# Nanobody replacements against a carboxypeptidase-like regulatory domain-containing protein

Target, a carboxypeptidase-like regulatory domain-containing protein from Flavobacteriaceae bacterium: MKLFTSILMLLIVSFAGAQEKGAIQGTVLDVEANNEPLAFAKIYVKDSKANSSTDLYGTYYMNLEPGTYTLVFGFAGYQKVEVPNIIVKAGEVTTLENTILVALQIPTNLEVSKKSILKETTASLYNN

Starting nanobody, numbered sequentially along the chain: QVQLQESGGGLVQAGGSLRLSCAASGTDFSISDFGWYRQAPGKEREFVATITSDGSTDYADSVKGRFTISRDNAKNTVYLQMNSLKPEDTAVYYCAVLDLGSDRQGYWGQGTQVTVSS

Folding the sequences together gives this model.
């Protein structure tokens, strides 16, 4: 008795429950470099270890589960920027407006010293 | 609080070399990004180099091939090796950090003077 009809319960495995990821993308610009793209800027998801970095063109791309996020943008010596209320939807890419980073203020002791030298030199020339 | 201490600046003849050091404290060094900037008298601050926590580097075009940024996580120190120095490299050099621990904020050091004589 030869029955090859037991061929196959093809178990169609239902992909239960997993939502397709979404993404966030955008560009980071450097005010200090005339709004040129800023490479290697860091992007963190607030209250998470999830992060990304900009490439040599100042662009980033992050895959994330659907949800609402706050991104924190940073660069060494720059003021951080937080962007709240970013909605990520399954299978969609959310493109943010350009994020602009500004350098933190640094001491300008050399500028002060230069001005003092110029002032004293000028006073010397005009004092008769 | 984050503190950056630069050292290794000084006077050097054109064509010479210097190595700058930046000792960092008050930050999660191994996960933080670092950079070097410079400011010459009467000029705006200029980007020099950056190094990420995973060791990726980038350089300003004016220093590519002459300067090398590196980090030593065991010593919590960032270096800038400066070779083939030119008078145009004369500036105060600042270390900078992006503290990627709790506050995710940038900070600056106080700077070290580099003077290149012709």
């Amino acid at each position: 008795m030869k029955l090859f009809t037991s061929i196959l319960m093809l178990l169609i495995v239902s992909f239960a429950g997993a939502q397709e990821k979404g993404a966030i993308q955008g560009t980071v610009l450097d005010v200090e470099a005339n709004n040129e793209p800023l490479a290697f800027a860091k992007i963190y998801v607030k209250d998470s270890k999830a992060n990304s970095s900009t490439d040599l063109y100042g662009t980033y791309y992050m895959n994330l589960e659907p949800g609402t996020y706050t991104l924190v943008f940073g660069f060494a010596g720059y003021q951080k920027v937080e962007v709240p209320n970013i909605i990520v939807k399954a299978g969609e890419v959310t493109t943010l407006e350009n994020t602009i980073l500004v350098a933190l203020q640094i001491p300008t002791n050399l500028e002060v010293s230069k001005k003092s030298i110029l002032k004293e030199t000028t006073a010397s020339l005009y004092n008769n | 609080q984050v503190q950056l201490q630069e050292s290794g600046g000084g006077l050097v003849q054109a064509g010479g070399s210097l190595r700058l050091s930046c000792a960092a404290s008050g930050t999660d060094f191994s996960i933080s990004d670092f950079g070097w900037y410079r400011q010459a008298p009467g000029k705006e601050r200029e980007f020099v180099a950056t190094i990420t926590s995973d060791g990726s580097t980038d350089y300003a075009d004016s220093v590519k091939g002459r300067f090398t940024i590196s980090r030593d996580n065991a010593k919590n120190t960032v270096y800038l090796q400066m070779n083939s120095l030119k008078p145009e490299d004369t500036a105060v050099y600042y270390c900078a950090v992006l503290d990627l621990g709790s506050d995710r904020q940038g900070y600056w050091g106080q700077g070290t003077q580099v003077t290149v004589s012709s």

All structures and binding effects here are computed rather than measured, and they may be mistaken.

1. Q: In the nanobody's CDR3, Leu98 rests against target Lys42, Gly74, Phe75 and Ala76, while Gln105 hydrogen-bonds to target Gln79 and the Tyr78 backbone. What do p.Leu98Phe and p.Gln105Lys do together? A: The predicted effect is negative, so the starting design remains the running best. The variant has no reliable bound arrangement. A ring may crowd the leucine's site, or lysine may fail to replace the amide's hydrogen bonds, but this round cannot separate the two.

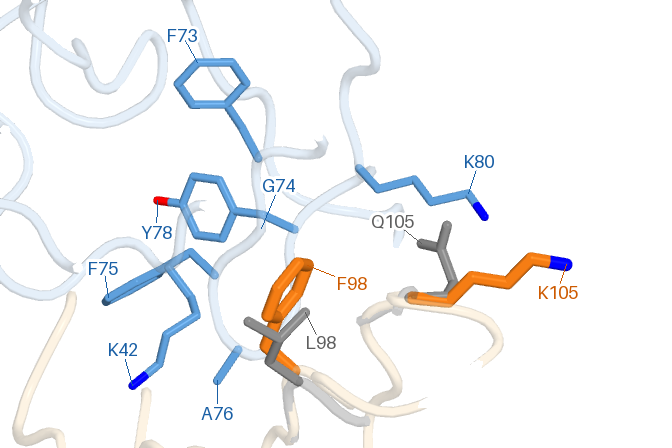
Replacements p.Leu98Phe and p.Gln105Lys, overlaid on the earlier pose near target Lys42, Phe75 and Tyr78, with old side chains gray, new ones orange and target residues blue. Throughout, dashed lines are the polar contacts of just the one model drawn; the text goes by what most predictions agree on, which may be fewer bonds.

2. Q: Gly106 in CDR3 forms a backbone-to-backbone hydrogen bond with target Tyr78. How does p.Gly106Tyr fare? A: It has a negative predicted effect and is dropped. How the variant would sit on the target is uncertain. Glycine lets two backbones approach closely, and a large ring probably obstructs that approach.

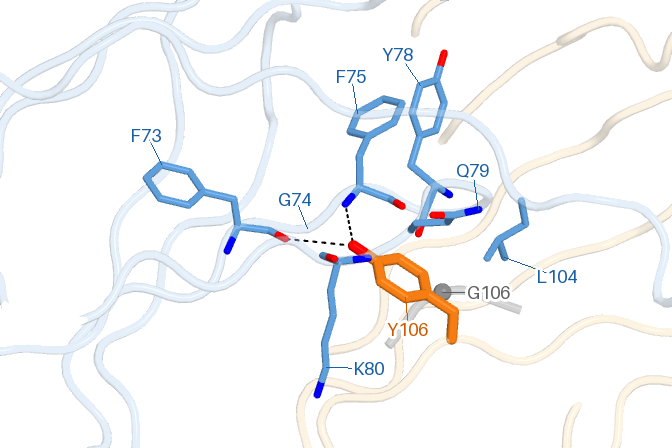
Replacement p.Gly106Tyr with target Tyr78, Gln79, Lys80 and Leu104.

3. Q: Thr50 in CDR2 lies against target Phe40. What follows from p.Thr50Tyr? A: The predicted effect is positive, and this variant becomes the running best. Tyr50 keeps the Phe40 contact, reaches target Phe75 and Ala76, and hydrogen-bonds to the Ala76 backbone. The longer aromatic side chain probably covers a hydrophobic patch that threonine only partly reaches, with its hydroxyl adding a polar anchor.

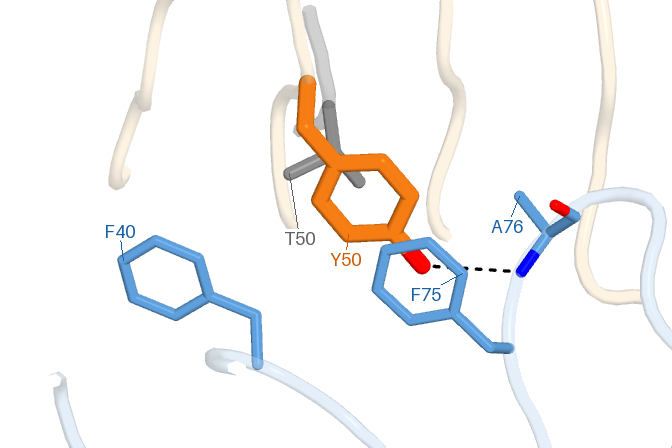
Replacement p.Thr50Tyr with target Phe40, Phe75 and Ala76.

4. Q: Phe34 in CDR1 only grazes target Ala76. What is expected of p.Phe34Arg? A: Here the predicted effect is negative, and phenylalanine stays. Arg34 makes no consistent contact with the target. So small a change in contacts explains little; the ring may instead support the nanobody's own fold, a job poorly suited to a charged side chain.

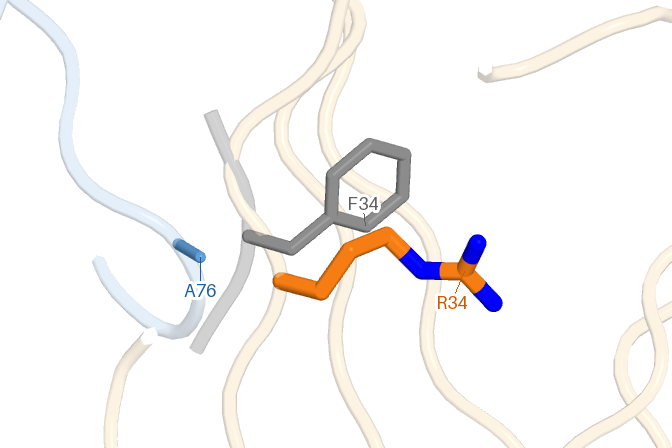
Replacement p.Phe34Arg with target Ala76.

5. Q: Gly35, also in CDR1, has just a faint contact with target Ala76. How does p.Gly35Trp compare with the running best? A: Its predicted effect is strongly negative, so glycine is retained. No dependable complex emerges. The absence of a side chain here probably leaves room for the target loop carrying Ala76, and tryptophan would occupy that space.

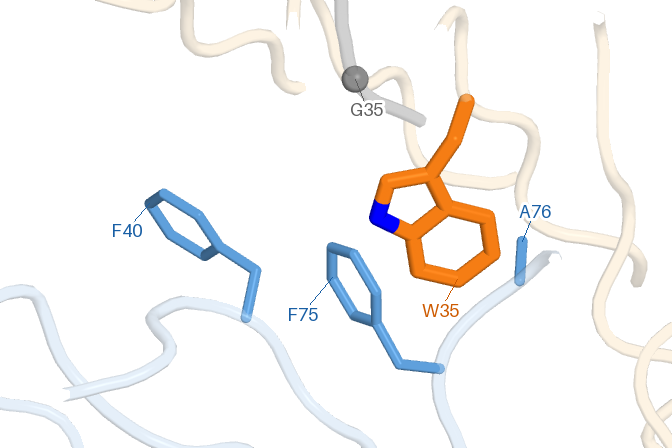
Replacement p.Gly35Trp with target Phe40, Phe75 and Ala76.

6. Q: The nanobody's Leu98 contacts target Lys42 and the stretch from Gly74 to Ala76. What happens with p.Leu98Asp? A: A positive predicted effect makes this the new running best. Asp98 still lies against Gly74, Phe75 and Ala76, loses Lys42, and forms a salt bridge with target Lys80. The nanobody shifts, and the backbone of its Asp103 loses a hydrogen bond to Lys80. The new charge pairing may outweigh these losses, though the repositioning could also contribute.

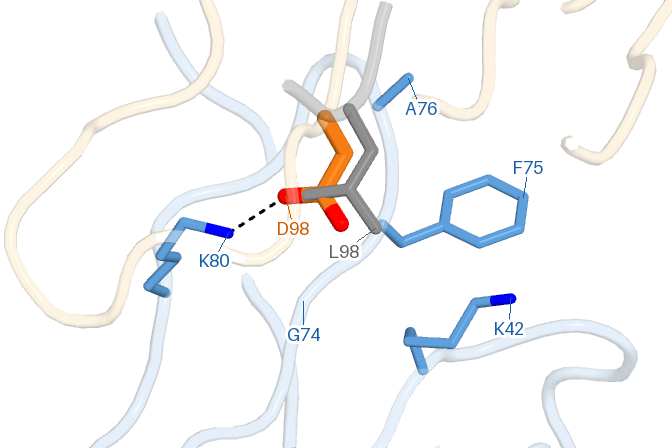
Replacement p.Leu98Asp with target Lys42, Gly74, Phe75, Ala76 and Lys80.

7. Q: In CDR3, Leu100 leans on target Lys42 and Tyr44, and Gly106 now only brushes target Tyr78 and Leu104. What comes of combining p.Leu100Trp and p.Gly106Phe? A: The pair has a strongly negative predicted effect, and neither is kept. Its placement on the target is unresolved. A ring at 106 is a plausible cause, given round 2, but the tryptophan's own contribution is unknown.

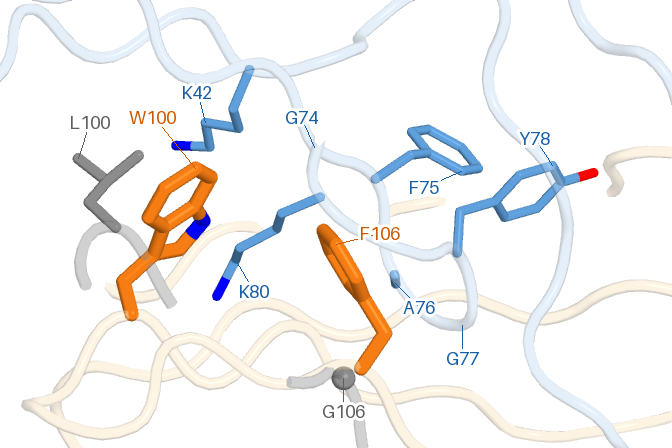
Replacements p.Leu100Trp and p.Gly106Phe with target Lys42, Phe75, Tyr78 and Lys80.

8. Q: With Tyr50 and Asp98 in place, the nanobody's Gly106 is in marginal contact with target Tyr78 and Leu104. What does p.Gly106Tyr do in this setting? A: The predicted effect is negative by a wide margin, leaving the running best unchanged. The variant lacks a credible bound position. A glycine with little contact evidently need not mark spare room; its small size or backbone flexibility may be what matters.

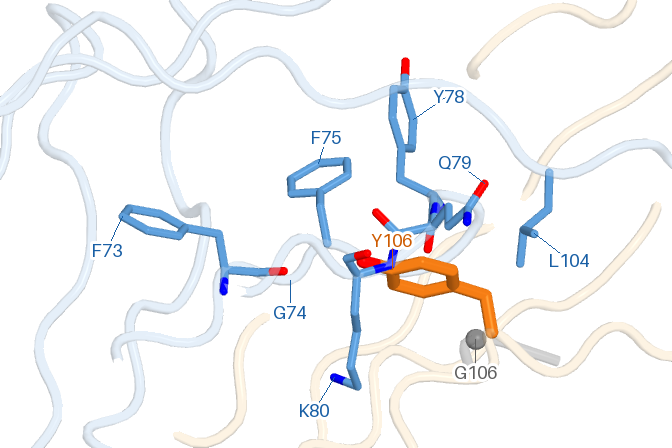
Replacement p.Gly106Tyr, overlaid on the earlier pose, with target Tyr78, Gln79, Lys80 and Leu104.

9. Q: The nanobody's Leu100 sits against target Lys42 and Tyr44. How does p.Leu100Met turn out? A: The predicted effect is positive, and Met100 joins the running best. The binding position shifts, with methionine touching Tyr44 but not Lys42. The contacts alone do not explain the gain. An unbranched, flexible hydrophobic chain may let CDR3 settle more comfortably against the target strand.

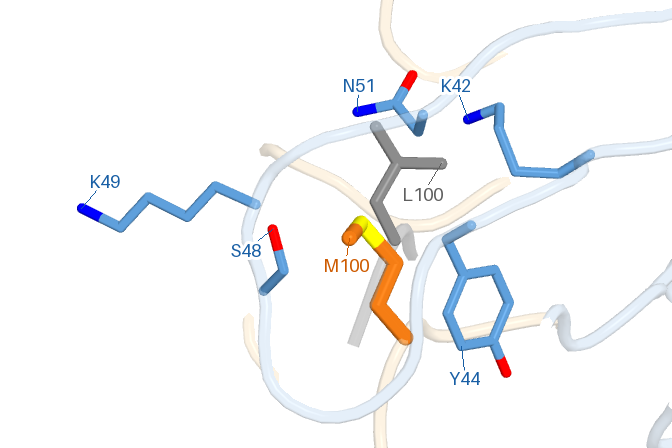
Replacement p.Leu100Met with target Lys42, Tyr44 and nearby Ser48, Lys49 and Asn51.

10. Q: The nanobody's Tyr50 covers target Phe40, Phe75 and Ala76 and hydrogen-bonds to the Ala76 backbone, while its Arg104 in CDR3 skims target Lys46, Gln79, Lys80 and Glu82. What results from p.Tyr50Val with p.Arg104Trp? A: Together they have a strongly negative predicted effect and are set aside. No trustworthy binding geometry is found. Valine lacks tyrosine's reach and hydroxyl, and tryptophan brings a large hydrophobic ring to a polar patch, so either could be responsible.

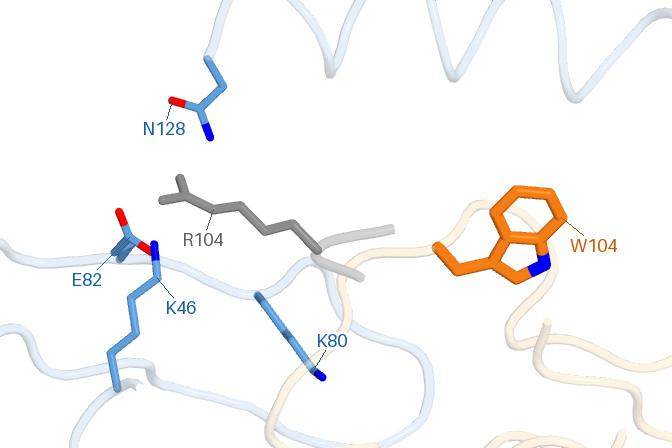
Replacement p.Arg104Trp, overlaid on the earlier pose, with target Lys46, Lys80 and Glu82.

11. Q: The nanobody's Tyr50 has those same contacts, and the backbone of Asp103 in CDR3 once again hydrogen-bonds to target Lys80. What about p.Tyr50Phe with p.Asp103Tyr? A: This predicted effect is large and negative, so both residues stay as they are. The complex cannot be modelled with confidence. Phenylalanine lacks the hydroxyl that can bond to Ala76, while tyrosine at 103 removes a negative charge near Lys80 and may reshape the loop. The pairing leaves the hydroxyl's importance unproven.

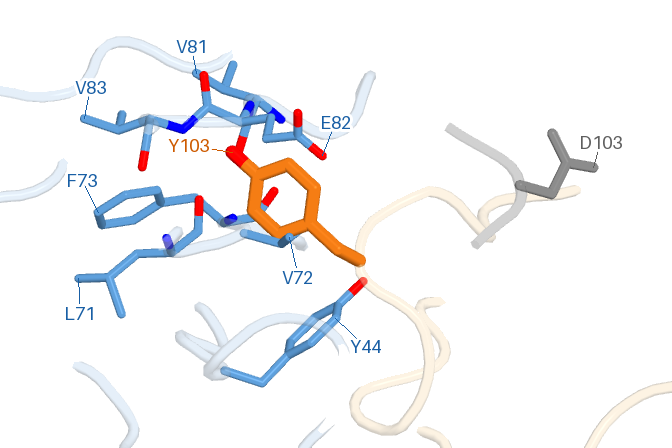
Replacement p.Asp103Tyr, overlaid on the earlier pose, with target Tyr44, Val72, Phe73 and Glu82.

12. Q: In CDR3, Val97 lightly touches target Ala76 and Gly77, and Asp98 lies along target Gly74, Phe75 and Ala76, now without its salt bridge. What do p.Val97Glu and p.Asp98Leu bring? A: The predicted effect is positive, and both enter the running best. Glu97 hardly meets Ala76, but the restored Leu98 contacts target Lys42 and Lys80 as well as Gly74 to Ala76. As the nanobody shifts, its Asp33 gains packing against Lys42, its Met100 reaches target Val72, and its Tyr37 trades packing on Ala76 for target Tyr78. Leucine may suit the site once aspartate has no charged partner, and Glu97 preserves the loop's net charge, but neither replacement can take sole credit.

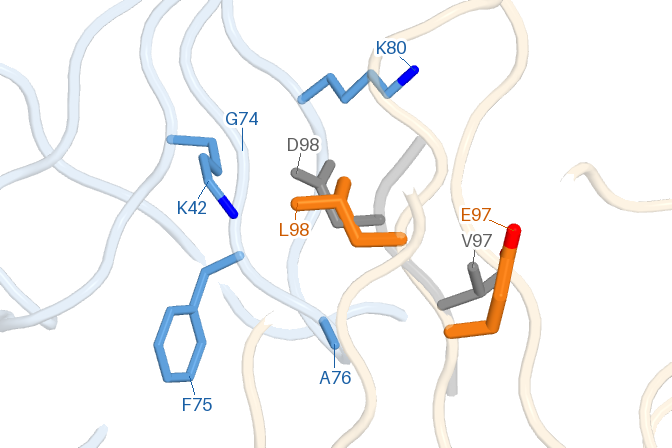
Replacements p.Val97Glu and p.Asp98Leu with target Lys42, Gly74, Phe75, Ala76 and Lys80.

13. Q: In this running best, the nanobody's Gly106 makes only glancing contact with target Leu104. How does p.Gly106Tyr perform here? A: A strongly negative predicted effect keeps glycine in place. The variant again has no well-defined position on the target. The same direction of effect in different backgrounds suggests that this position has no room for a ring or needs glycine's flexibility.

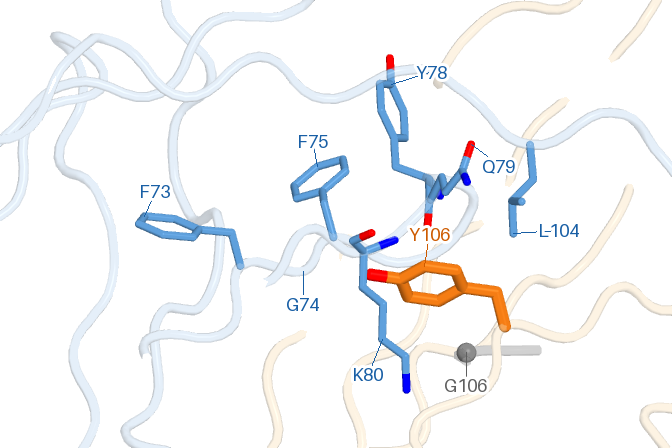
Replacement p.Gly106Tyr with target Tyr78, Gln79, Lys80 and Leu104.

14. Q: Asp58 in CDR2 rests on target Phe40. What does p.Asp58Ala change? A: The predicted effect is essentially neutral, and the running best keeps Asp58. Alanine also touches Phe40, which suggests that the contact relies on the base of the side chain and gains little from the carboxylate.

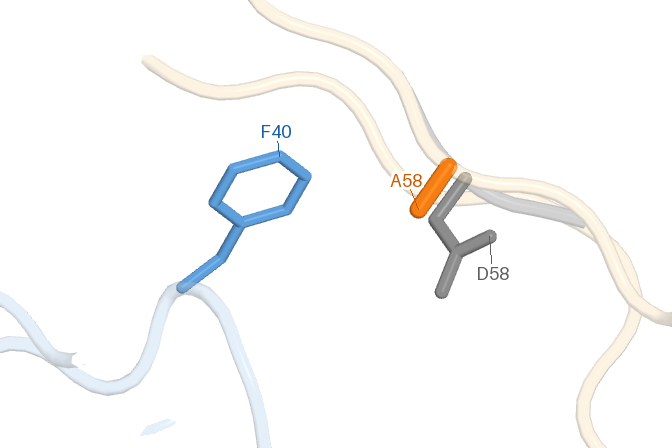
Replacement p.Asp58Ala with target Phe40.

15. Q: Ala96 in CDR3 sits against target Ala76. What is the outcome of p.Ala96Leu? A: The predicted effect is strongly negative, and alanine remains. Leu96 touches both Ala76 and target Gly77, but the nanobody moves. Its Tyr37 loses packing against target Tyr78, its Tyr50 against target Phe40, and its Met100 against target Phe73. The larger side chain probably acts as a wedge, gaining local contact at the expense of the wider fit.

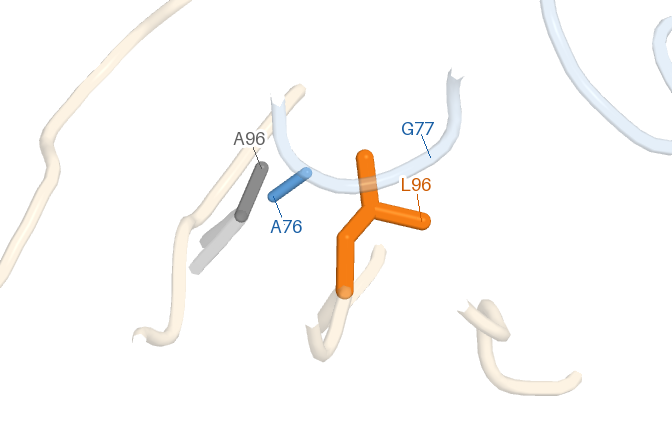
Replacement p.Ala96Leu with target Ala76 and Gly77.

The best design overall comes from round 12 and differs from the start by p.Thr50Tyr, p.Val97Glu and p.Leu100Met. It is predicted to be far better than the starting nanobody, with a confidently modelled interface.

Final sequence: QVQLQESGGGLVQAGGSLRLSCAASGTDFSISDFGWYRQAPGKEREFVAYITSDGSTDYADSVKGRFTISRDNAKNTVYLQMNSLKPEDTAVYYCAELDMGSDRQGYWGQGTQVTVSS

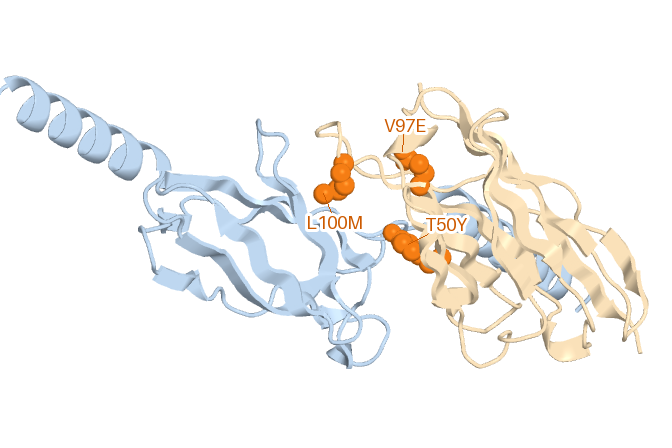
The whole final complex, with the target pale blue, the nanobody pale orange and side chains that differ from the start as orange spheres.

The predictions favor a binder that fits closely around the target's Gly74 to Lys80 segment and the neighboring strands. On the nanobody, that means tyrosine at 50 to span target Phe40, Phe75 and Ala76, and flexible, hydrophobic methionine at 100 against target Lys42, Tyr44 and Val72 to Gly74. Position 98 suits a medium-sized side chain: leucine alongside Glu97, or aspartate where it can pair with target Lys80.

Unchanged nanobody residues carry the rest of the modelled interface. Asp33 forms a salt bridge with target Lys42, and several CDR3 backbone groups hydrogen-bond to target Lys80. In the framework, Tyr37 bonds to the target's Ala76 backbone, Arg45 and Trp108 bond to its Leu104 backbone, and all of Arg45, Tyr94 and Trp108 press against its Ile106. Nanobody position 58 accepts either aspartate or alanine.

Above all, the predictions favor keeping the nanobody's Gly35, Ala96 and Gly106 small, and retaining Phe34 over arginine. New aromatic rings at 98, 100, 103 and 104 also call for caution, although each appears only in a paired replacement.